# Fitting a nanobody to Sm protein G

The surface this nanobody covers on Sm protein G from Bigelowiella natans spans a helix, several strands and nearby loops, and it mixes hydrophobic side chains with charged ones.

Target sequence: MSIKINIPDLKLFMEEEIQIQLKNKLCLKGTLRGFDQFLNIVLEKSSYSKESNYFDILIVRGNSIISVSKL

Starting nanobody: EVQLVESGGGLVQAGGSLRLSCAASGRTSSIADMGWFRQAPGKERTFVARISLSGGSTYYADSVKGRFTISRDNAKNTVYLQMNSLKPEDTAIYYCAAYSWYGGLFLPRYWGQGTQVTVSS

Computed backbone of the complex, before any changes:
């Protein structure tokens, strides 16, 4: 049984603070600034949810994403 | 390429209204959504509003919901921001942005030079 990927239409989340569940069990938070057709995404002011350190700009590979949700 | 020109900024008293316009020219067929950002003195540029190509979907920052209205006239390649019930906190340079699928990437690719809005108390 394979993992079910659930990534909604990212245009709905443009400029919104979002949470990303990654395949490596980690969770990212950040503001959605862009995405491509392969669901690679650009996050601003991102951090792993358990940490206080921020990344100014982070590119998240689409193939590493399990799910995306609005915070 | 795409060129964006904002207009309609100025000085207005609190409680007043302004209407910003942003005319797009050049390769406008590549433009999808259009929107507005603003940058207050000493602050980072922040999102204000965005409208889909069709005009059927609009998106607003929480701080402007109910006061600002985005609209577009595709025949004129122009987007508008109607700003009502203005507050001193709305004082900023307002930037027009055009979103595109450049290289497959959906993001605000084109930016105007900005128009100053100053709201006095």
């Amino acid at each position: 049984m394979s993992i079910k990927i659930n990534i909604p239409d990212l245009k709905l989340f443009m400029e919104e603070e979002i949470q990303i569940q990654l395949k490596n069990k980690l969770c990212l938070k950040g503001t959605l600034r862009g995405f491509d057709q392969f669901l690679n995404i650009v996050l601003e002011k991102s951090s792993y949810s358990k940490e206080s350190n921020y990344f100014d700009i982070l590119i998240v590979r689409g193939n590493s994403i399990i799910s995306v949700s609005k915070l | 390429e795409v060129q964006l020109v904002e207009s309609g900024g100025g000085l207005v008293q609190a409680g007043g209204s302004l209407r910003l316009s942003c005319a797009a020219s050049g390769r406008t067929s590549s433009i999808a959504d259009m929107g507005w950002f603003r940058q207050a003195p000493g602050k980072e540029r922040t999102f204000v509003a965005r409208i889909s190509l069709s005009g059927g979907s609009t998106y607003y920052a929480d701080s402007v919901k109910g006061r600002f209205t985005i609209s577009r006239d595709n025949a004129k390649n122009t987007v508008y921001l109607q700003m009502n019930s203005l507050k001193p906190e709305d004082t900023a340079i307002y930037y027009c942005a055009a979103y595109s699928w450049y290289g497959g990437l959906f993001l605000p690719r084109y930016w105007g030079q900005g128009t100053q809005v100053t709201v006095s108390s």

Numbering runs sequentially along each chain, without an antibody scheme. Each round makes replacements in the parent sequence, the best nanobody so far. All structures, and all gains or losses in binding, are computed rather than measured.

## The middle of CDR3

Round 1. Would you expect W101Y with F106L, both in the CDR3 loop, to help the binder engage the target?

Prediction: No, they should hinder engagement, so the starting sequence stays. Neither design has a reliable modelled position on the target, leaving no contacts to explain the difference.

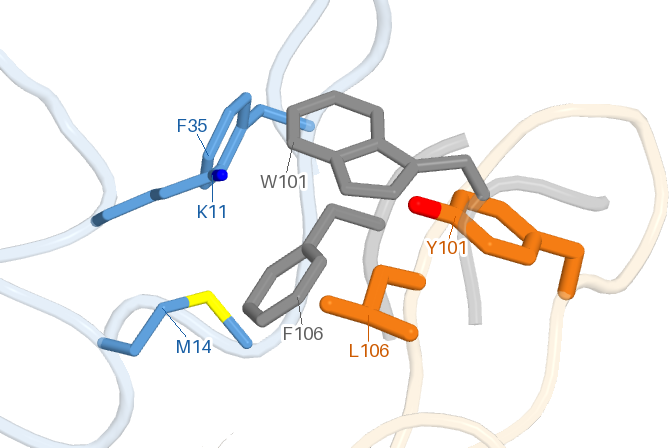
W101Y and F106L near target K11, M14 and F35, with old side chains gray, new ones orange and target residues blue. These views use one predicted model apiece and draw its polar contacts as dashes; the description keeps to bonds found in a majority of the models.

Round 2. Is the L105F variant, also in CDR3, a stronger predicted binder than the parent sequence?

Prediction: Yes, stronger, and L105F is carried forward. The binder now settles into a defined position, with F105 against target F35, D36, N40 and V42. A broad aromatic ring probably covers this strand surface better than branched leucine.

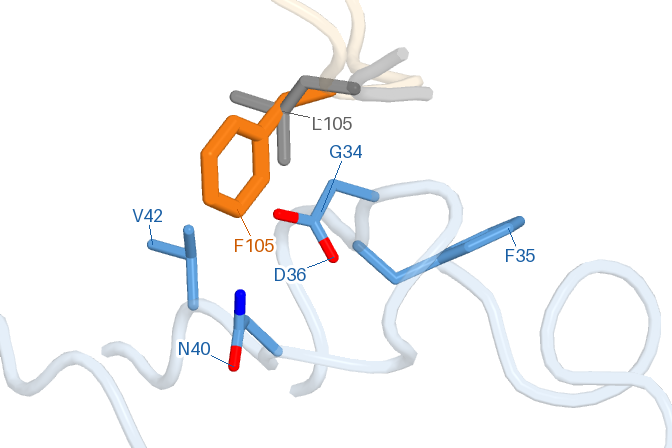
L105F beside target F35, D36, N40 and V42.

Round 3. Should F105L with L107I bind less or more avidly than the parent sequence?

Prediction: Less avidly, so both are dropped. The ring at binder position 105 is gone, and the placement becomes uncertain again. L107 only grazed target M14, R33 and G34. Undoing round 2 could explain the loss, though L107I may contribute.

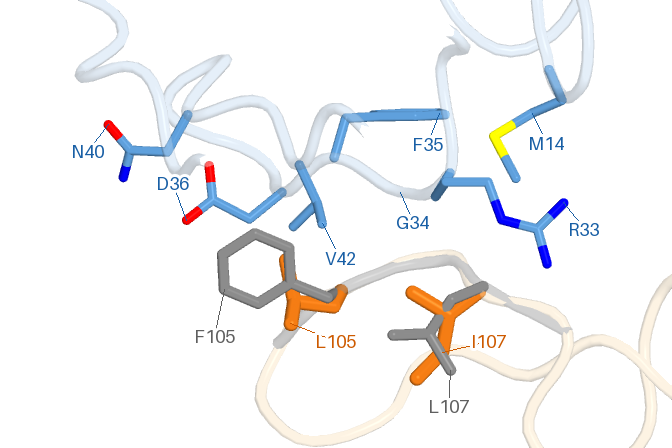
F105L and L107I near target M14, R33, F35 and V42.

## Around the target's helix and R33

Round 4. Would you expect R50M, in CDR2, to help engagement?

Prediction: No, it should hinder it greatly. Binder R50 hydrogen-bonds to the backbone of target K11 and rests against M14, whereas the variant finds no dependable fit. Methionine can pack but cannot donate that bond, which may be why arginine is preferred.

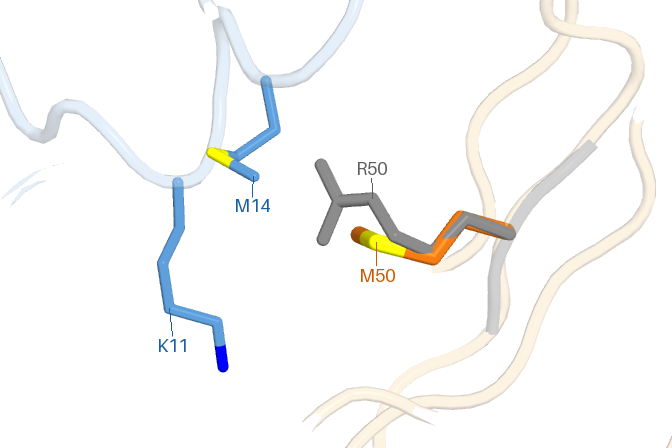
R50M overlaid on the parent's pose, beside target K11 and M14.

Round 5. Do Y99R and G104L, in CDR3, make a stronger predicted binder?

Prediction: No, a far weaker one, with no clear placement. In the parent, Y99 lies against target M14 and E15 and hydrogen-bonds to E15, while G104 skims F35, D36 and Q37. Losing the ring, crowding the glycine site or both could be responsible.

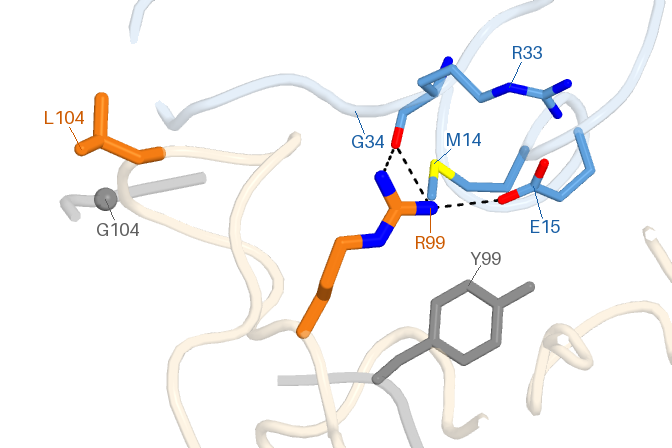
Y99R and G104L near target M14, E15, R33 and G34.

Round 6. Is D33S, in CDR1, expected to bind less or more avidly?

Prediction: Less avidly, so binder D33 stays. It forms a salt bridge with target K11, while serine makes no lasting contact. Binder P108 also loses its packing on target R33. A new salt bridge between binder D62 and target K70 apparently fails to compensate.

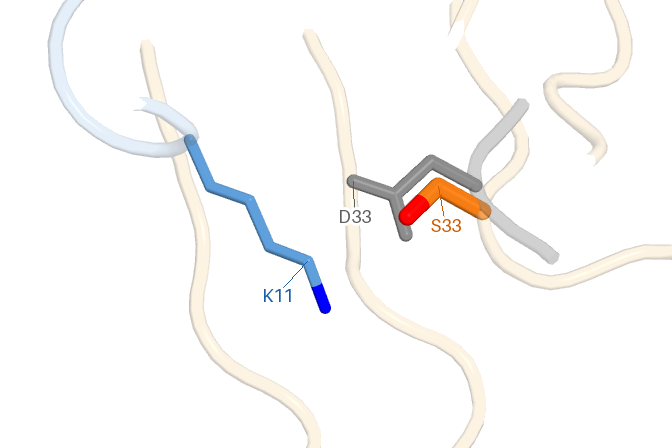
D33S beside target K11.

Round 7. Would you expect P108E, in CDR3, to help engagement?

Prediction: No, it should hinder it severely. Binder P108 rests on target R33, and although glutamate might seem a natural partner for arginine, the variant cannot be placed reliably. Repulsion from nearby target E15 is one possible cause.

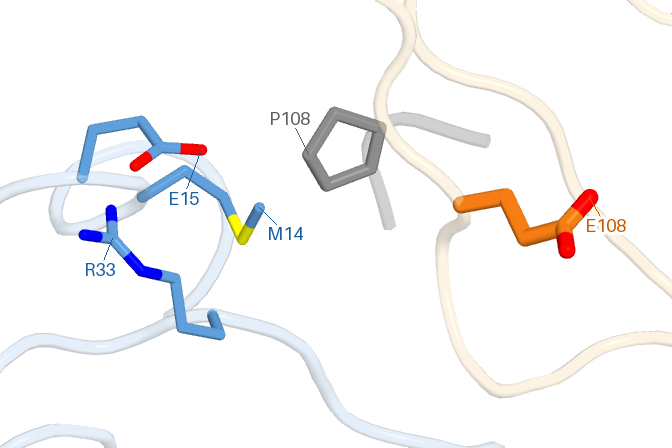
P108E near target M14, E15 and R33.

## The flanks of CDR3

Round 8. Is the variant with S100T and R109H a stronger predicted binder?

Prediction: Yes, stronger, and both replacements join the parent sequence. Neither position touches the target consistently, before or after, so contacts do not explain the gain. An effect on loop shape is possible, but neither replacement can be credited alone.

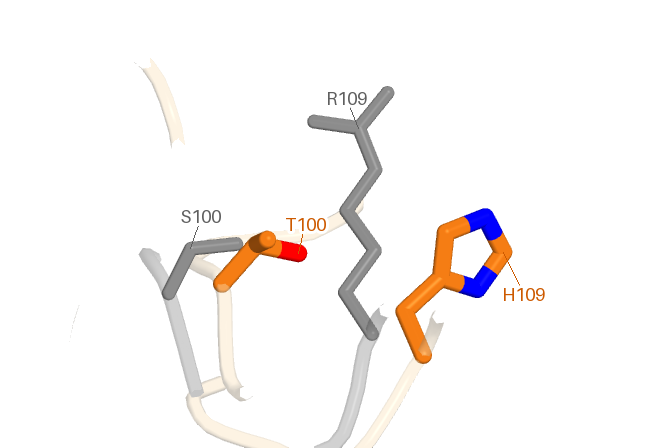
S100T and R109H, with no target residue close enough to draw.

## CDR3 against the target's strands

Round 9. Should F105Y bind less or more avidly than the parent sequence?

Prediction: About equally avidly, and F105 stays. Both rings lie against target F35, D36, N40 and V42. This suggests that the ring does the work, and that the added hydroxyl is tolerated without clear benefit.

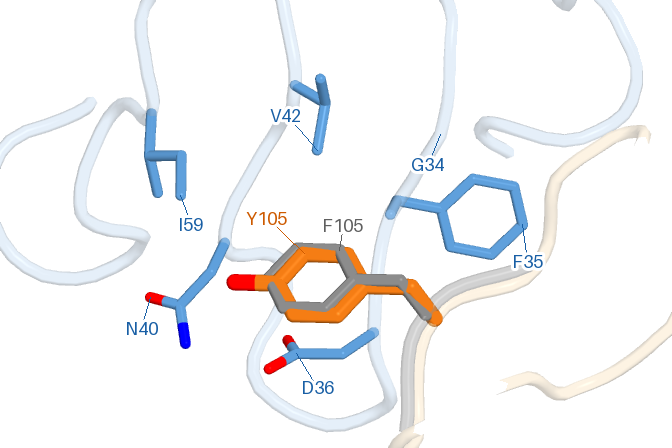
F105Y beside target F35, D36, N40 and V42.

Round 10. Would you expect G104S with F105S to help engagement?

Prediction: No, they should hinder it greatly, leaving no settled arrangement. Serine is too small to replace the ring's packing on target F35, D36, N40 and V42. That is a plausible cause, but the loss of binder G104 may matter too.

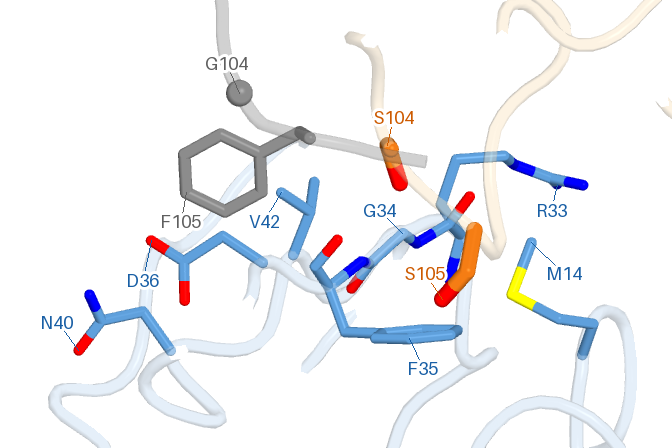
G104S and F105S overlaid on the parent's pose, near target F35, D36, N40 and V42.

Round 11. Is F106H a stronger predicted binder than the parent sequence?

Prediction: No, far weaker, and its position is unresolved. Binder F106 nestles against target K11, M14 and F35, and its backbone hydrogen-bonds to that of F35. Smaller, more polar histidine probably suits this largely hydrophobic spot poorly.

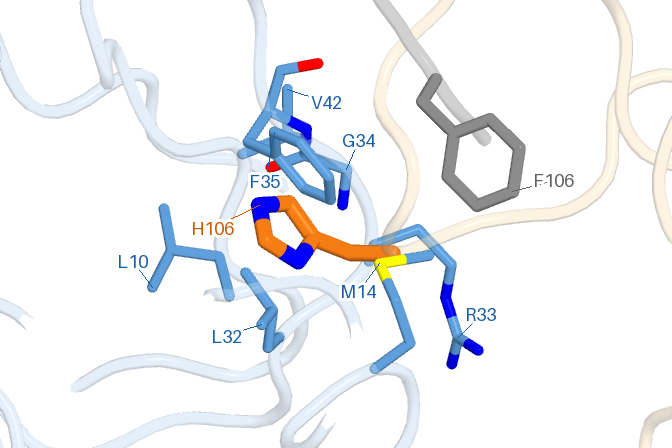
F106H overlaid on the parent's pose, near target M14, R33 and F35.

Round 12. Is G104E expected to bind less or more avidly?

Prediction: Much less avidly, with no trustworthy placement. Binder G104 only brushes target F35, D36 and Q37, so its value may lie in its small size or the backbone bends it allows. Glutamate could also be repelled by target D36.

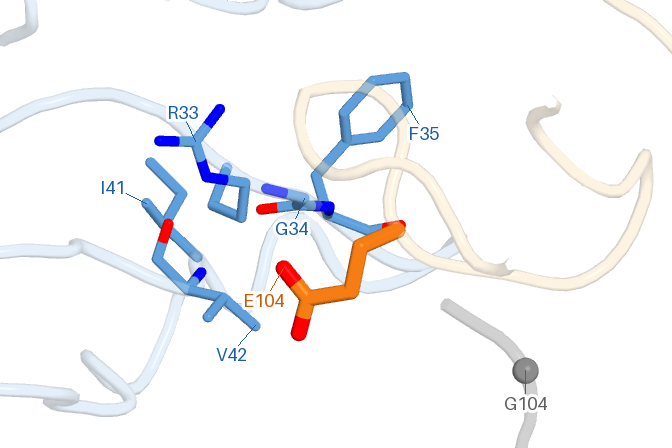
G104E overlaid on the parent's pose, near target R33, G34 and F35.

Round 13. Would you expect G104P with F106I to help engagement?

Prediction: No, they should hinder it severely, and no convincing complex emerges. Proline restricts the backbone where glycine was flexible, while isoleucine removes the ring that met target K11, M14 and F35. Their effects cannot be separated here.

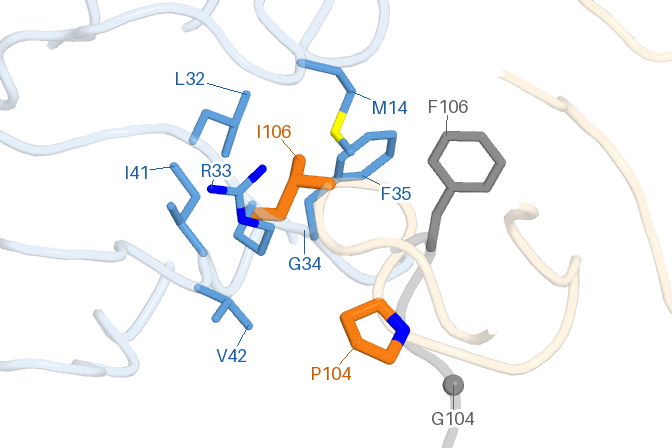
G104P and F106I overlaid on the parent's pose, near target M14, G34 and F35.

## CDR3 around target M14 and E15

Round 14. Is Y99N a stronger predicted binder than the parent sequence?

Prediction: No, far weaker, with no well-defined fit. Asparagine can form hydrogen bonds, but it is probably too short to reproduce tyrosine's bond to target E15 and its packing across M14 and E15.

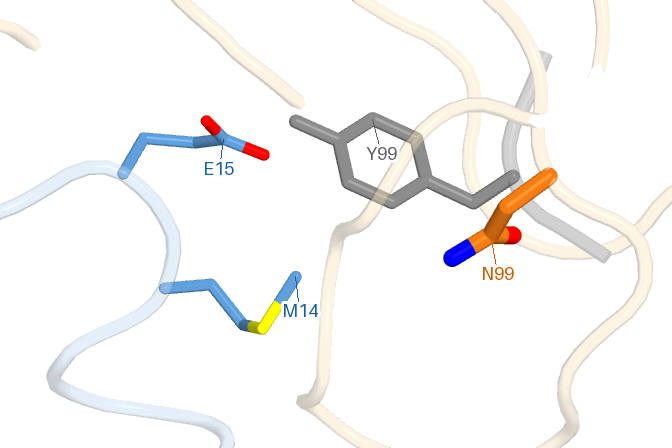
Y99N overlaid on the parent's pose, beside target M14 and E15.

Round 15. Should F106M bind less or more avidly?

Prediction: Much less avidly. Methionine keeps the backbone hydrogen bond to target F35 but loses the packing against K11, M14 and F35. Hydrophobicity alone seems insufficient: a flexible chain does not stand in for the flat ring.

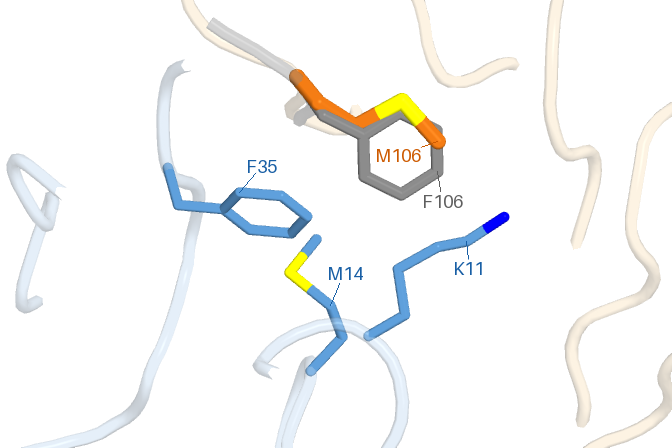
F106M beside target K11, M14 and F35.

Round 16. Would you expect L107D to help engagement?

Prediction: No, it should hinder it greatly. Binder L107 lightly touches target M14, R33 and G34. Aspartate holds no steady contact, and the binder sits differently on the target. Such light contacts hardly explain the loss, so leucine may also support the loop's shape.

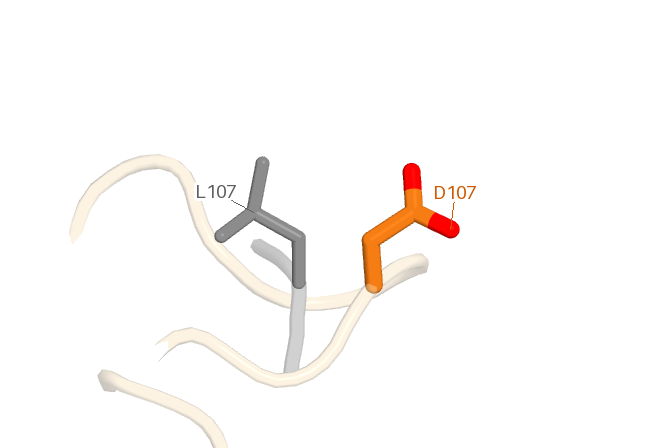
L107D with the old binder laid onto the new pose and no target residue close enough to draw.

Round 17. Is P108A a stronger predicted binder than the parent sequence?

Prediction: Yes, stronger, and P108A is carried forward. In this parent, proline only grazes target M14, E15 and R33. Alanine grazes E15 and R33, and binder E44 loses a salt bridge with target K45, so contacts do not explain the gain. Alanine may relax the loop without the charge that glutamate brought in round 7.

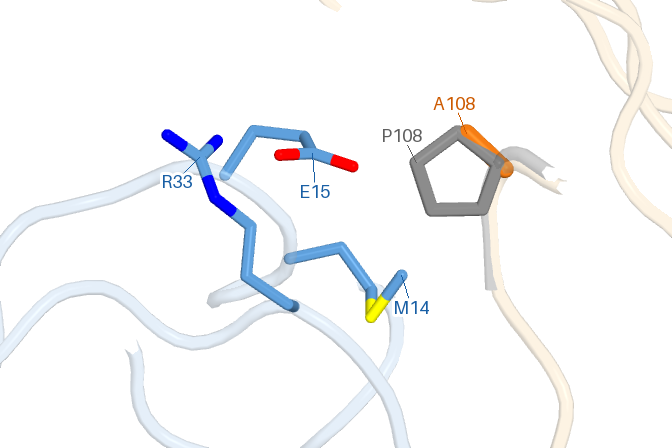
P108A near target M14, E15 and R33.

Round 18. Is Y99D with F106Y expected to bind less or more avidly?

Prediction: Much less avidly, so neither is kept. Binder Y106 preserves phenylalanine's contacts, but D99 loses tyrosine's hold on target M14 and E15. Packing also disappears between binder F47 and target E15, and between binder F105 and target N40. New packing, of binder D33 on target K11 and binder A108 and W111 on target E15, apparently cannot compensate. Y99D is the likelier cause, though F106Y is never tested alone.

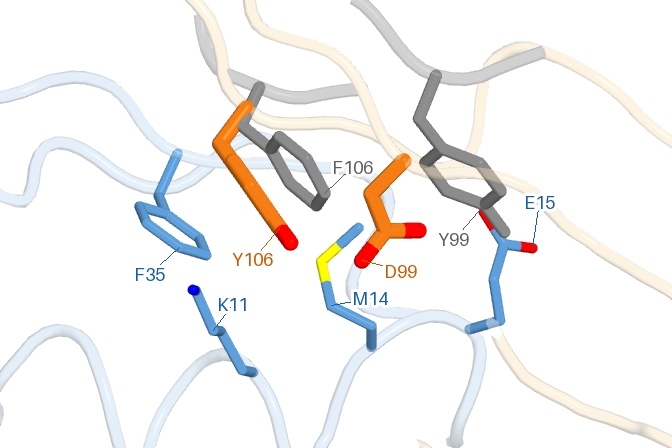
Y99D and F106Y near target K11, M14, E15 and F35.

Round 19. Would you expect F106L on its own to help engagement?

Prediction: No, it should hinder it greatly, so F106 stays. The binder shifts, keeping its backbone bond to target F35 but losing this position's packing on K11, M14 and F35. Like methionine, leucine seems to lack the necessary shape.

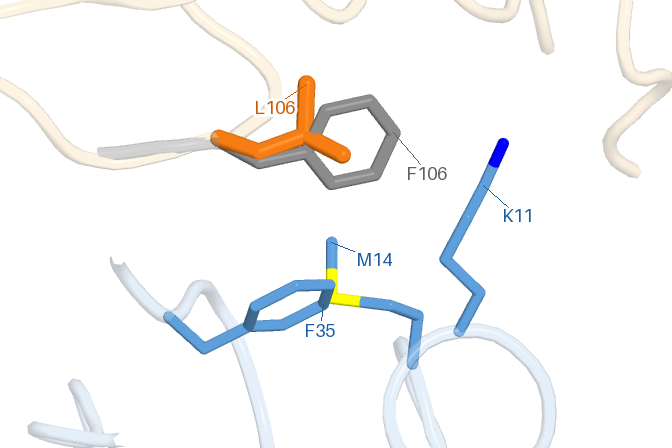
F106L beside target K11, M14 and F35.

## The whole interface

The best design carries S100T, L105F, P108A and R109H. It is predicted to bind far better than the starting nanobody, and its modelled interface is moderately confident.

Final sequence: EVQLVESGGGLVQAGGSLRLSCAASGRTSSIADMGWFRQAPGKERTFVARISLSGGSTYYADSVKGRFTISRDNAKNTVYLQMNSLKPEDTAIYYCAAYTWYGGFFLAHYWGQGTQVTVSS

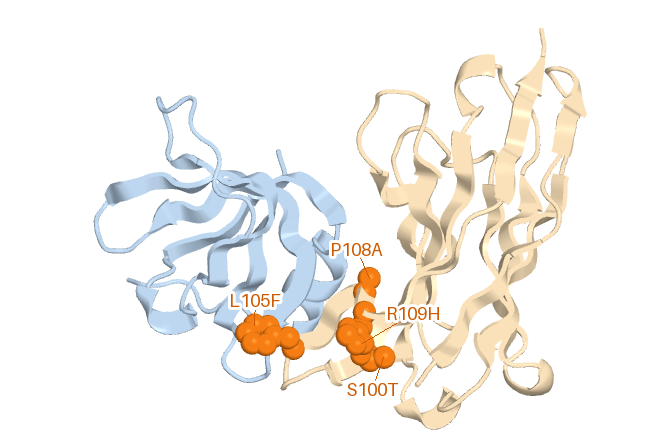
The final complex, with the target pale blue, the binder pale orange and the side chains that differ from the start as orange spheres.

The predictions favor three aromatic side chains in the binder's CDR3: tyrosine at 99 for target M14 and E15, phenylalanine or tyrosine at 105 for the strand surface around target F35 and V42, and phenylalanine at 106 for target K11, M14 and F35, with a backbone bond to F35. They also favor keeping binder R50 and D33 as polar partners for target K11.

Around that core, they favor glycine at 104, leucine at 107, alanine at 108, and T100 with H109 as a pair. In the final model, binder F37 and F47 meet target E15, binder Y59 meets target L12, and binder K65 lies near the like charge of target K70, but none of these positions is varied.

The predictions argue against trading the aromatic rings for aliphatic or small polar side chains, putting histidine at 106, or adding negative charge at 104, 107 or 108. Even positions that make little contact with this target can matter greatly to predicted binding.